# Side-chain replacements in a nanobody against an Hsp90 activator homologue domain protein

Target sequence: MATEITIGATVNAPVEVVWEYWTGPEHITQWNSASPDWHTTKAENDLRAGGKFLSRMEAKDGSFGFDFGGVYDEVIPNKLISYTLGDGRKAKITFTDEDEETQITTVFDAENQNSIEMQKSGWQAILDNFKKYTEAN

Starting nanobody (VHH) sequence: QVQLQESGGGLVQAGGSLRLSCAASGSVSIINGLGWYRQAPGKEREFVAAIDNDGSTVYRDSVKGRFTISRDNAKNTVYLQMNSLKPEDTAVYYCAAFVVADGFIYRYWGQGTQVTVSS

Predicted structure:
Amino acid sequence: MATEITIGATVNAPVEVVWEYWTGPEHITQWNSASPDWHTTKAENDLRAGGKFLSRMEAKDGSFGFDFGGVYDEVIPNKLISYTLGDGRKAKITFTDEDEETQITTVFDAENQNSIEMQKSGWQAILDNFKKYTEAN
Amino acid sequence: QVQLQESGGGLVQAGGSLRLSCAASGSVSIINGLGWYRQAPGKEREFVAAIDNDGSTVYRDSVKGRFTISRDNAKNTVYLQMNSLKPEDTAVYYCAAFVVADGFIYRYWGQGTQVTVSS
């Protein structure tokens, strides 16, 4: 049984704005990195059950790059996204409308090669970047 | 976890050559790329060369044409052939492993090997 990791953030924006910024490829390239050493140079997002998403991530020093992607399992506009990663682990993102704020909760399956704290920290850092990006625009 | 051990450093005269080796151990199947960085006294660690799992290579401009990165997948070892060495190449050379997880990258480091190029 896989260990689940939960992260969250409260975003000071209406859920429709949060959804647009979460799902739009032009926005994804702006927030989808865990640290300032890396950036997302391209994003593709077929936002539907069975659709695929893909982001190209590259080191700013030019040393390395990779593609990150998965397949959506469920998409409920302004409420829920779930997907399956290439290794079979699942993630579920819930968007809760709190009037002029949105609570984002992500639950994902941990992998067994890196520590729980490293994984949680990485996923939370990306979510924090999303919050910062969304609140600034 | 990934462990990296460098070897092959030493003292060499300008114009000479050295070959660095870095053996990876531990969870080596998760490594997505290997590379070399260097750090001279009082300076920040800087990128030198990298090679990904497909064999594609990238070099810092100042070493291009003089340094060659290669790997032996059977031995989980990366090499840096350094030719036409200059005193400014003097540094501690660090092996790095790039591990991709869930849309972010971990960088594991070796302990370093000293390269000293005398004029």

The target is the Activator of Hsp90 ATPase homologue 1/2-like C-terminal domain-containing protein. This work is purely computational: structures and binding outcomes alike are computed, not measured. Numbering is sequential along each chain and follows no antibody scheme.

The target site combines hydrophobic residues on strands (Trp38, Phe66, Phe68) and a helix (Met118, Trp123, Ile126) with largely polar loops. Initially, the binder's CDR3 covers much of the hydrophobic surface, its CDR1 meets target Phe64 and Gln113, and its framework Tyr37 hydrogen-bonds to target Asp61 and Ser63. Each step modifies the baseline, the best design up to that point.

## The CDR3 tip and the aromatic surface

Step 1 changes Ile105 to Ala in CDR3 and scores far above the starting design. Alanine keeps isoleucine's packing against target Trp38 and Phe66. Meanwhile, binder Arg107 gains a salt bridge to target Asp61, and binder Asp102 reaches target Phe68. The smaller side chain probably lets the loop settle more closely. This design becomes the baseline.

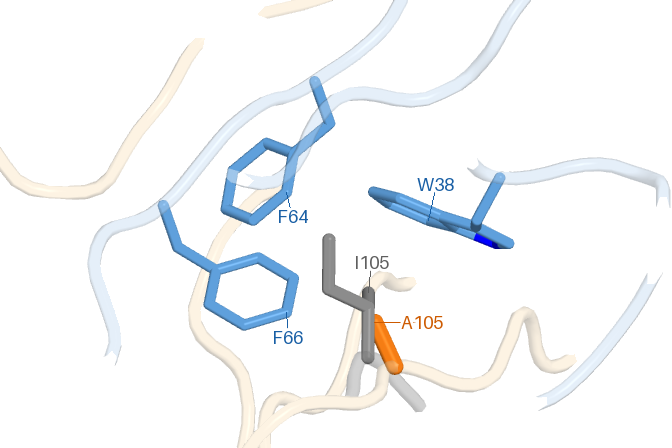
Ile105 to Ala beside target Trp38, Phe64 and Phe66, with the old side chain gray, the new one orange and target residues blue. These views use one predicted model apiece and draw its polar contacts as dashes; a bond that most other predictions lack is treated as absent in the text.

Step 2, Gly103 to Pro, scores level with the baseline and is not kept. Proline rests against target Phe68, Trp123 and Ile126, a surface glycine hardly engages. However, binder Asp102 loses its contacts with target Trp123 and trades its salt bridge to target Arg89 for a backbone hydrogen bond. Gains and losses may cancel.

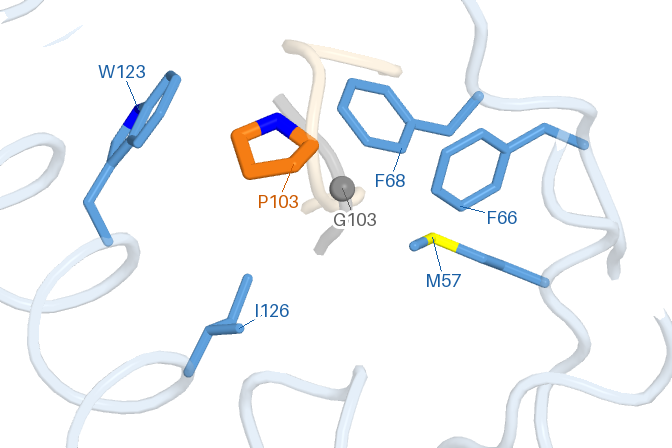
Gly103 to Pro near target Phe68, Trp123 and Ile126.

In step 3, Asp102 to Gly is predicted to be tolerated, leaving the baseline unchanged. The salt bridge to target Arg89, the hydrogen bond to Trp123 and the packing on Phe68 and Trp123 all disappear. These interactions may only just repay the cost of removing a carboxylate from water.

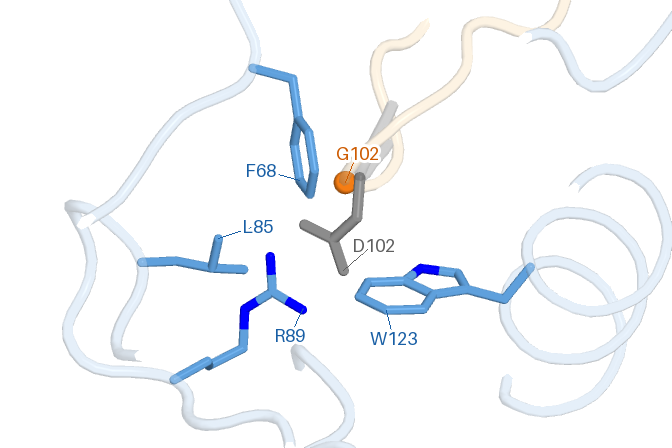
Asp102 to Gly with target Phe68, Arg89 and Trp123.

Step 4 changes Gly103 to Met, and the calculation shows no preference. Methionine adds packing against target Phe68, Trp123 and Ile126 with no loss elsewhere, so the contacts do not explain the lack of benefit. Glycine stays.

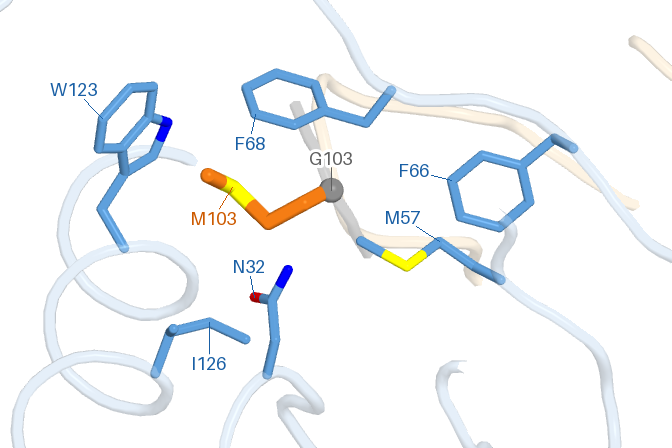
Gly103 to Met among target Met57, Phe66, Phe68, Trp123 and Ile126.

## CDR1, the helix and the polar loops

Step 5 combines Ser29 to Tyr and Asn32 to Ile in CDR1 with Phe104 to Leu in CDR3, and is strongly disfavored by the calculation. The tyrosine adds a hydrogen bond to target Gln113, the isoleucine only grazes target Phe64 where asparagine packed, and the leucine exchanges target Ala34 for Ile126. Binder Tyr37, Val58 and Phe98 also lose contacts with target Ser63. The set is dropped, and no single replacement can be blamed.

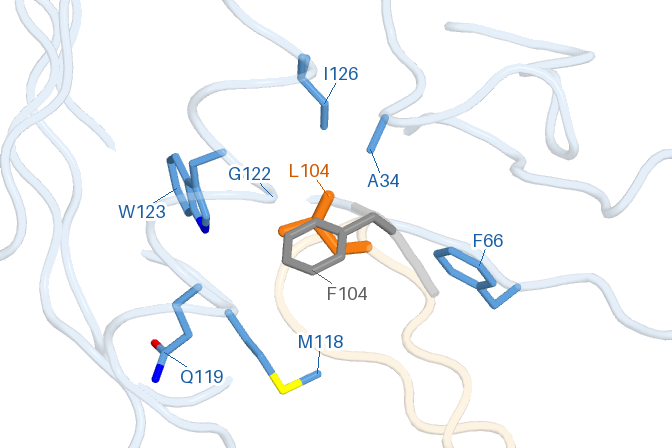
Phe104 to Leu near target Ala34, Gly122, Trp123 and Ile126.

Step 6, Phe104 to Tyr, is equivalent to the baseline by the score and is not adopted. The ring still lies against target Ala34 and Gly122 but leaves Trp123. The added hydroxyl appears to offer little at this nonpolar spot.

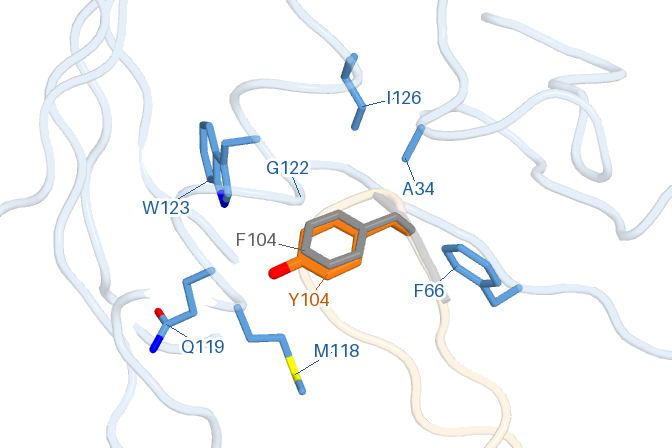
Phe104 to Tyr beside target Ala34, Gly122 and Trp123.

In step 7, Arg107 to Glu in CDR3 scores below the baseline. Arginine forms salt bridges with target Asp37 and Asp61, whereas glutamate only brushes target Trp38 and Met118. The reversal presumably turns attraction to the acidic pair into repulsion, and arginine is retained.

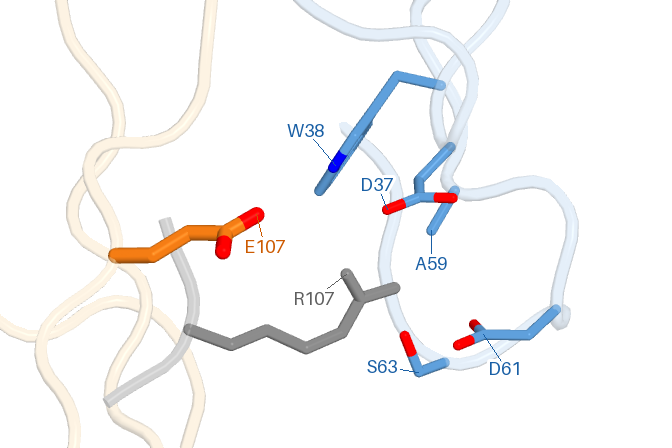
Arg107 to Glu with target Asp37, Trp38 and Asp61.

Step 8 changes Val99 to Tyr in CDR3 and is predicted to be highly damaging. Valine makes only marginal contact with target Asn114, while tyrosine packs on target Glu111 and Gln113 and hydrogen-bonds to the former. Despite further gains elsewhere, binder Phe98 loses target Ser63 and binder Asp102 loses target Phe68. Accommodating the large ring may displace the loop. Valine remains.

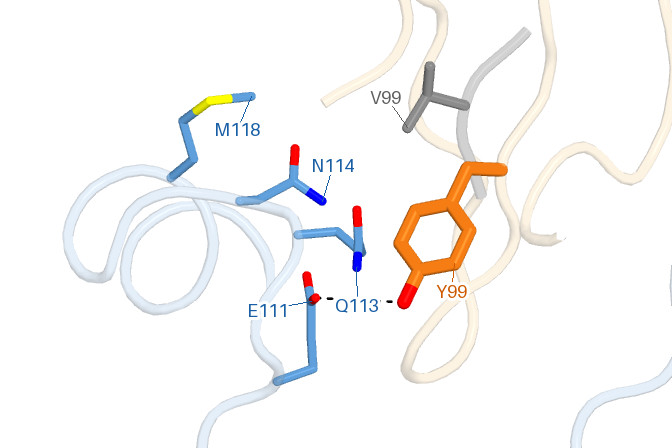
Val99 to Tyr near target Glu111, Gln113 and Asn114.

Step 9, Asn32 to Ile alone, is inferior by the score and is discarded. Both side chains pack against target Phe64, but binder Val100 now loses that ring, suggesting that the branched isoleucine disturbs the shared packing. This replacement may account for part of the drop in step 5.

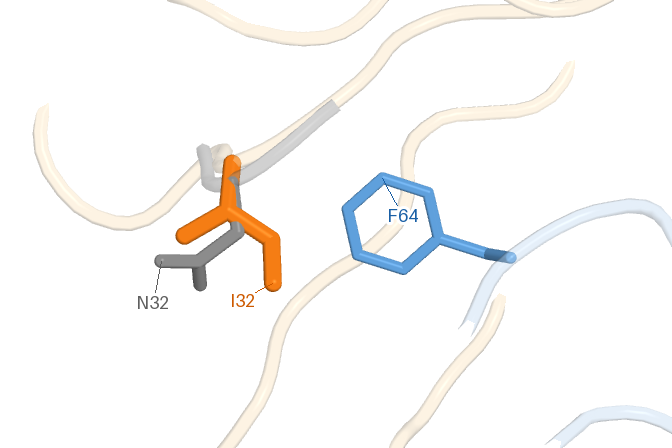
Binder Asn32 to Ile beside target Phe64.

## CDR3 along the helix and strands

In step 10, Phe104 to Val scores about the same as the baseline, which stands. Valine keeps target Ala34 and Gly122 and contacts Ile126 in place of Trp123. An aromatic ring therefore seems dispensable in this version of the loop.

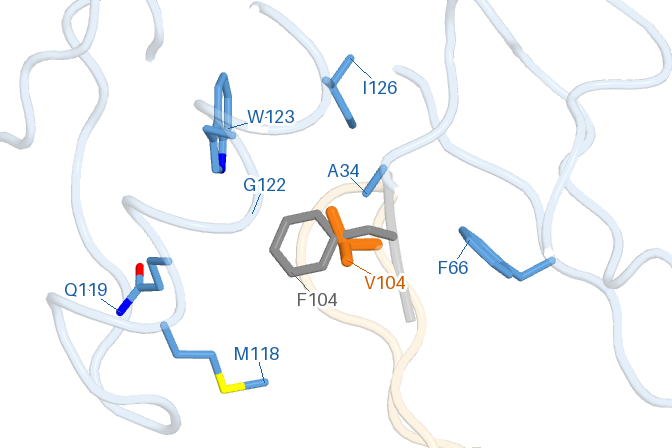
Phe104 to Val with target Ala34, Gly122, Trp123 and Ile126.

Step 11 combines Phe104 to Met, Tyr106 to Phe and Arg107 to Lys, and scores far below the baseline. Methionine adds target Ile126 to the old contacts, and position 106 stays on target Met118. Lysine retains the salt bridge to target Asp37 but not the one to Asp61. Its shorter reach is a plausible cause, although the replacements are not tested separately. None is kept.

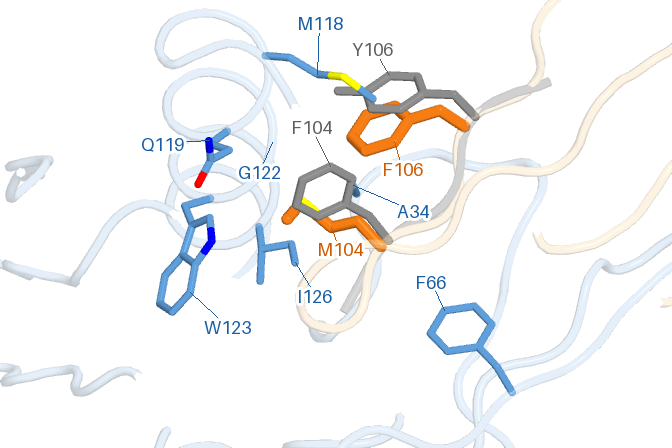
Phe104 to Met and Tyr106 to Phe near target Ala34, Met118, Gly122 and Trp123.

Step 12 brings together Ala101 to Ile, Gly103 to Pro and Tyr106 to Val, and is favored by the calculation. Isoleucine packs on target Asn114 and Met118, and proline on target Phe68, Trp123 and Ile126, each replacing a residue with little contact. Valine largely gives up tyrosine's packing on Met118. Binder Asp102 loses its salt bridge to target Arg89 and now holds Trp123 only through a backbone hydrogen bond. Since proline alone is neutral, the gain seems to need at least one of its companions. All three enter the baseline.

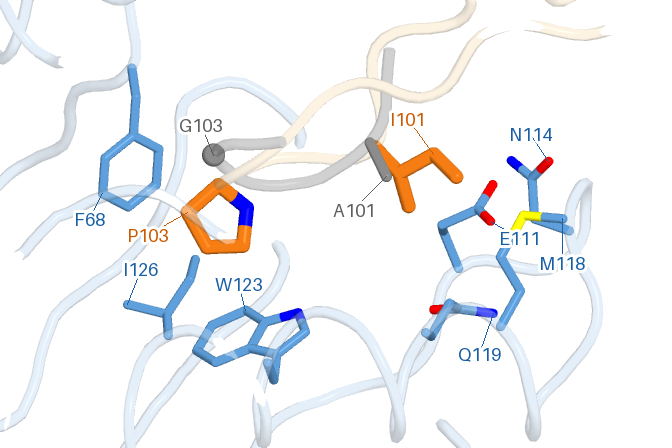
Gly103 to Pro and Ala101 to Ile with target Phe68, Asn114, Met118, Trp123 and Ile126.

Step 13, Ala105 to Gly, is predicted to be damaging, so alanine stays. Without the methyl group, packing against target Trp38 and Phe66 fades. Together with step 1, this suggests a shallow hydrophobic recess that isoleucine overfills and glycine leaves empty.

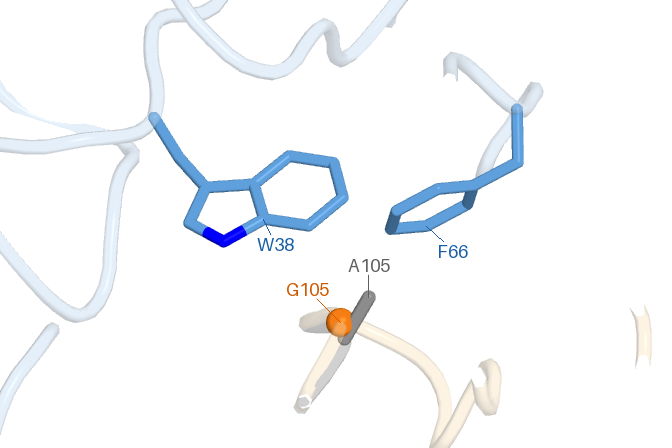
Ala105 to Gly beside target Trp38 and Phe66.

In step 14, Phe104 to Leu alone is disfavored by the calculation and is set aside. Both residues contact target Ala34 and Gly122, so the contacts give no explanation. Smaller size is not an obvious cause either, since valine is tolerated on the earlier baseline.

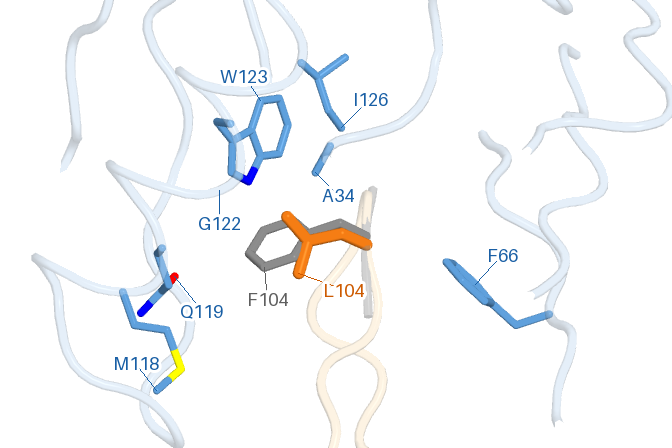
Phe104 to Leu with target Ala34 and Gly122.

Step 15 repeats Asp102 to Gly and is superior to the baseline by the score. Packing on target Phe68 and the backbone hydrogen bond to Trp123 are lost, while binder Ile101 and Phe104 both gain target Gln119. Unlike in step 3, the aspartate has no salt bridge left to lose. Glycine may thus remove an unpaired charge and ease the turn before binder Pro103. The replacement is carried forward.

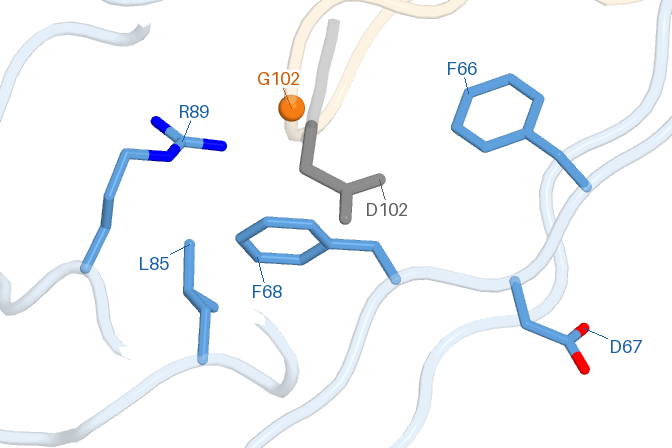
Asp102 to Gly near target Phe66, Phe68 and Arg89.

## The target's Ser63 loop and helix

Step 16 combines Gly33 to Phe in CDR1, Ala50 to His in CDR2 and Phe104 to Tyr, and is far inferior by the score. The new phenylalanine and histidine, at previously peripheral positions, both pack on target Phe64. Histidine and tyrosine hydrogen-bond to the target backbone at Ser63 and Met118, respectively. However, binder Asn32 loses Phe64, position 104 loses target Gln119, and framework Tyr37 and Phe47 lose target Asp61. Crowding around Phe64 is plausible, but the individual effects are unresolved. The baseline is retained.

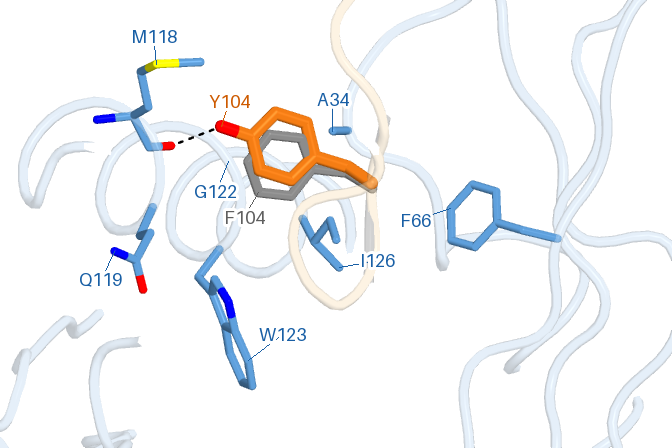
Phe104 to Tyr near target Ala34, Met118, Gln119 and Gly122.

## The complete interface

The best design is that of step 15, carrying Ala101 to Ile, Asp102 to Gly, Gly103 to Pro, Ile105 to Ala and Tyr106 to Val. It scores far above the start, and its interface is predicted with confidence.

Final sequence: QVQLQESGGGLVQAGGSLRLSCAASGSVSIINGLGWYRQAPGKEREFVAAIDNDGSTVYRDSVKGRFTISRDNAKNTVYLQMNSLKPEDTAVYYCAAFVVIGPFAVRYWGQGTQVTVSS

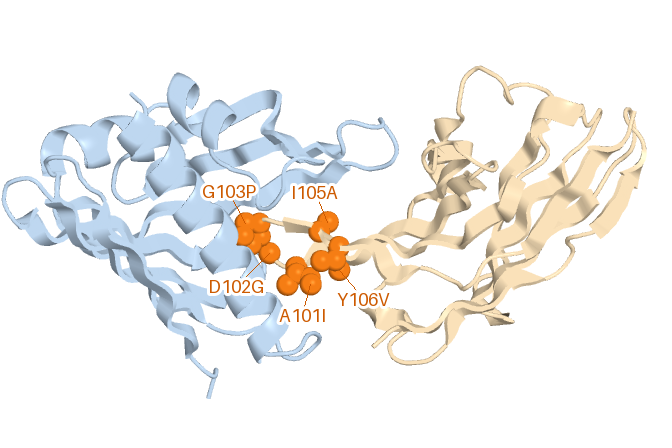
The final complex, with the target pale blue, the binder pale orange and side chains that differ from the start as orange spheres.

The predictions favor a closely fitted, mostly hydrophobic CDR3. Binder Ala105 supplies a small side chain against target Trp38 and Phe66. Binder Ile101 and Pro103, favored as a set with Val106, cover target Met118, Phe68, Trp123 and Ile126, with glycine preferred between them. Binder Phe104 lies over target Ala34 and Gly122, and no tested alternative improves on it. Arginine is the favored residue at binder position 107, pairing with both target Asp37 and Asp61.

The predictions also favor preserving the contacts of binder Asn32, Tyr37, Phe47, Val58, Phe98 and Val100 with the target loop from Asp61 to Phe64. They disfavor a negative charge at binder position 107, isoleucine or glycine at 105, leucine at 104, tyrosine at 99 and isoleucine at 32. More generally, they weigh against added bulk that wins new contacts at the expense of those already holding this loop.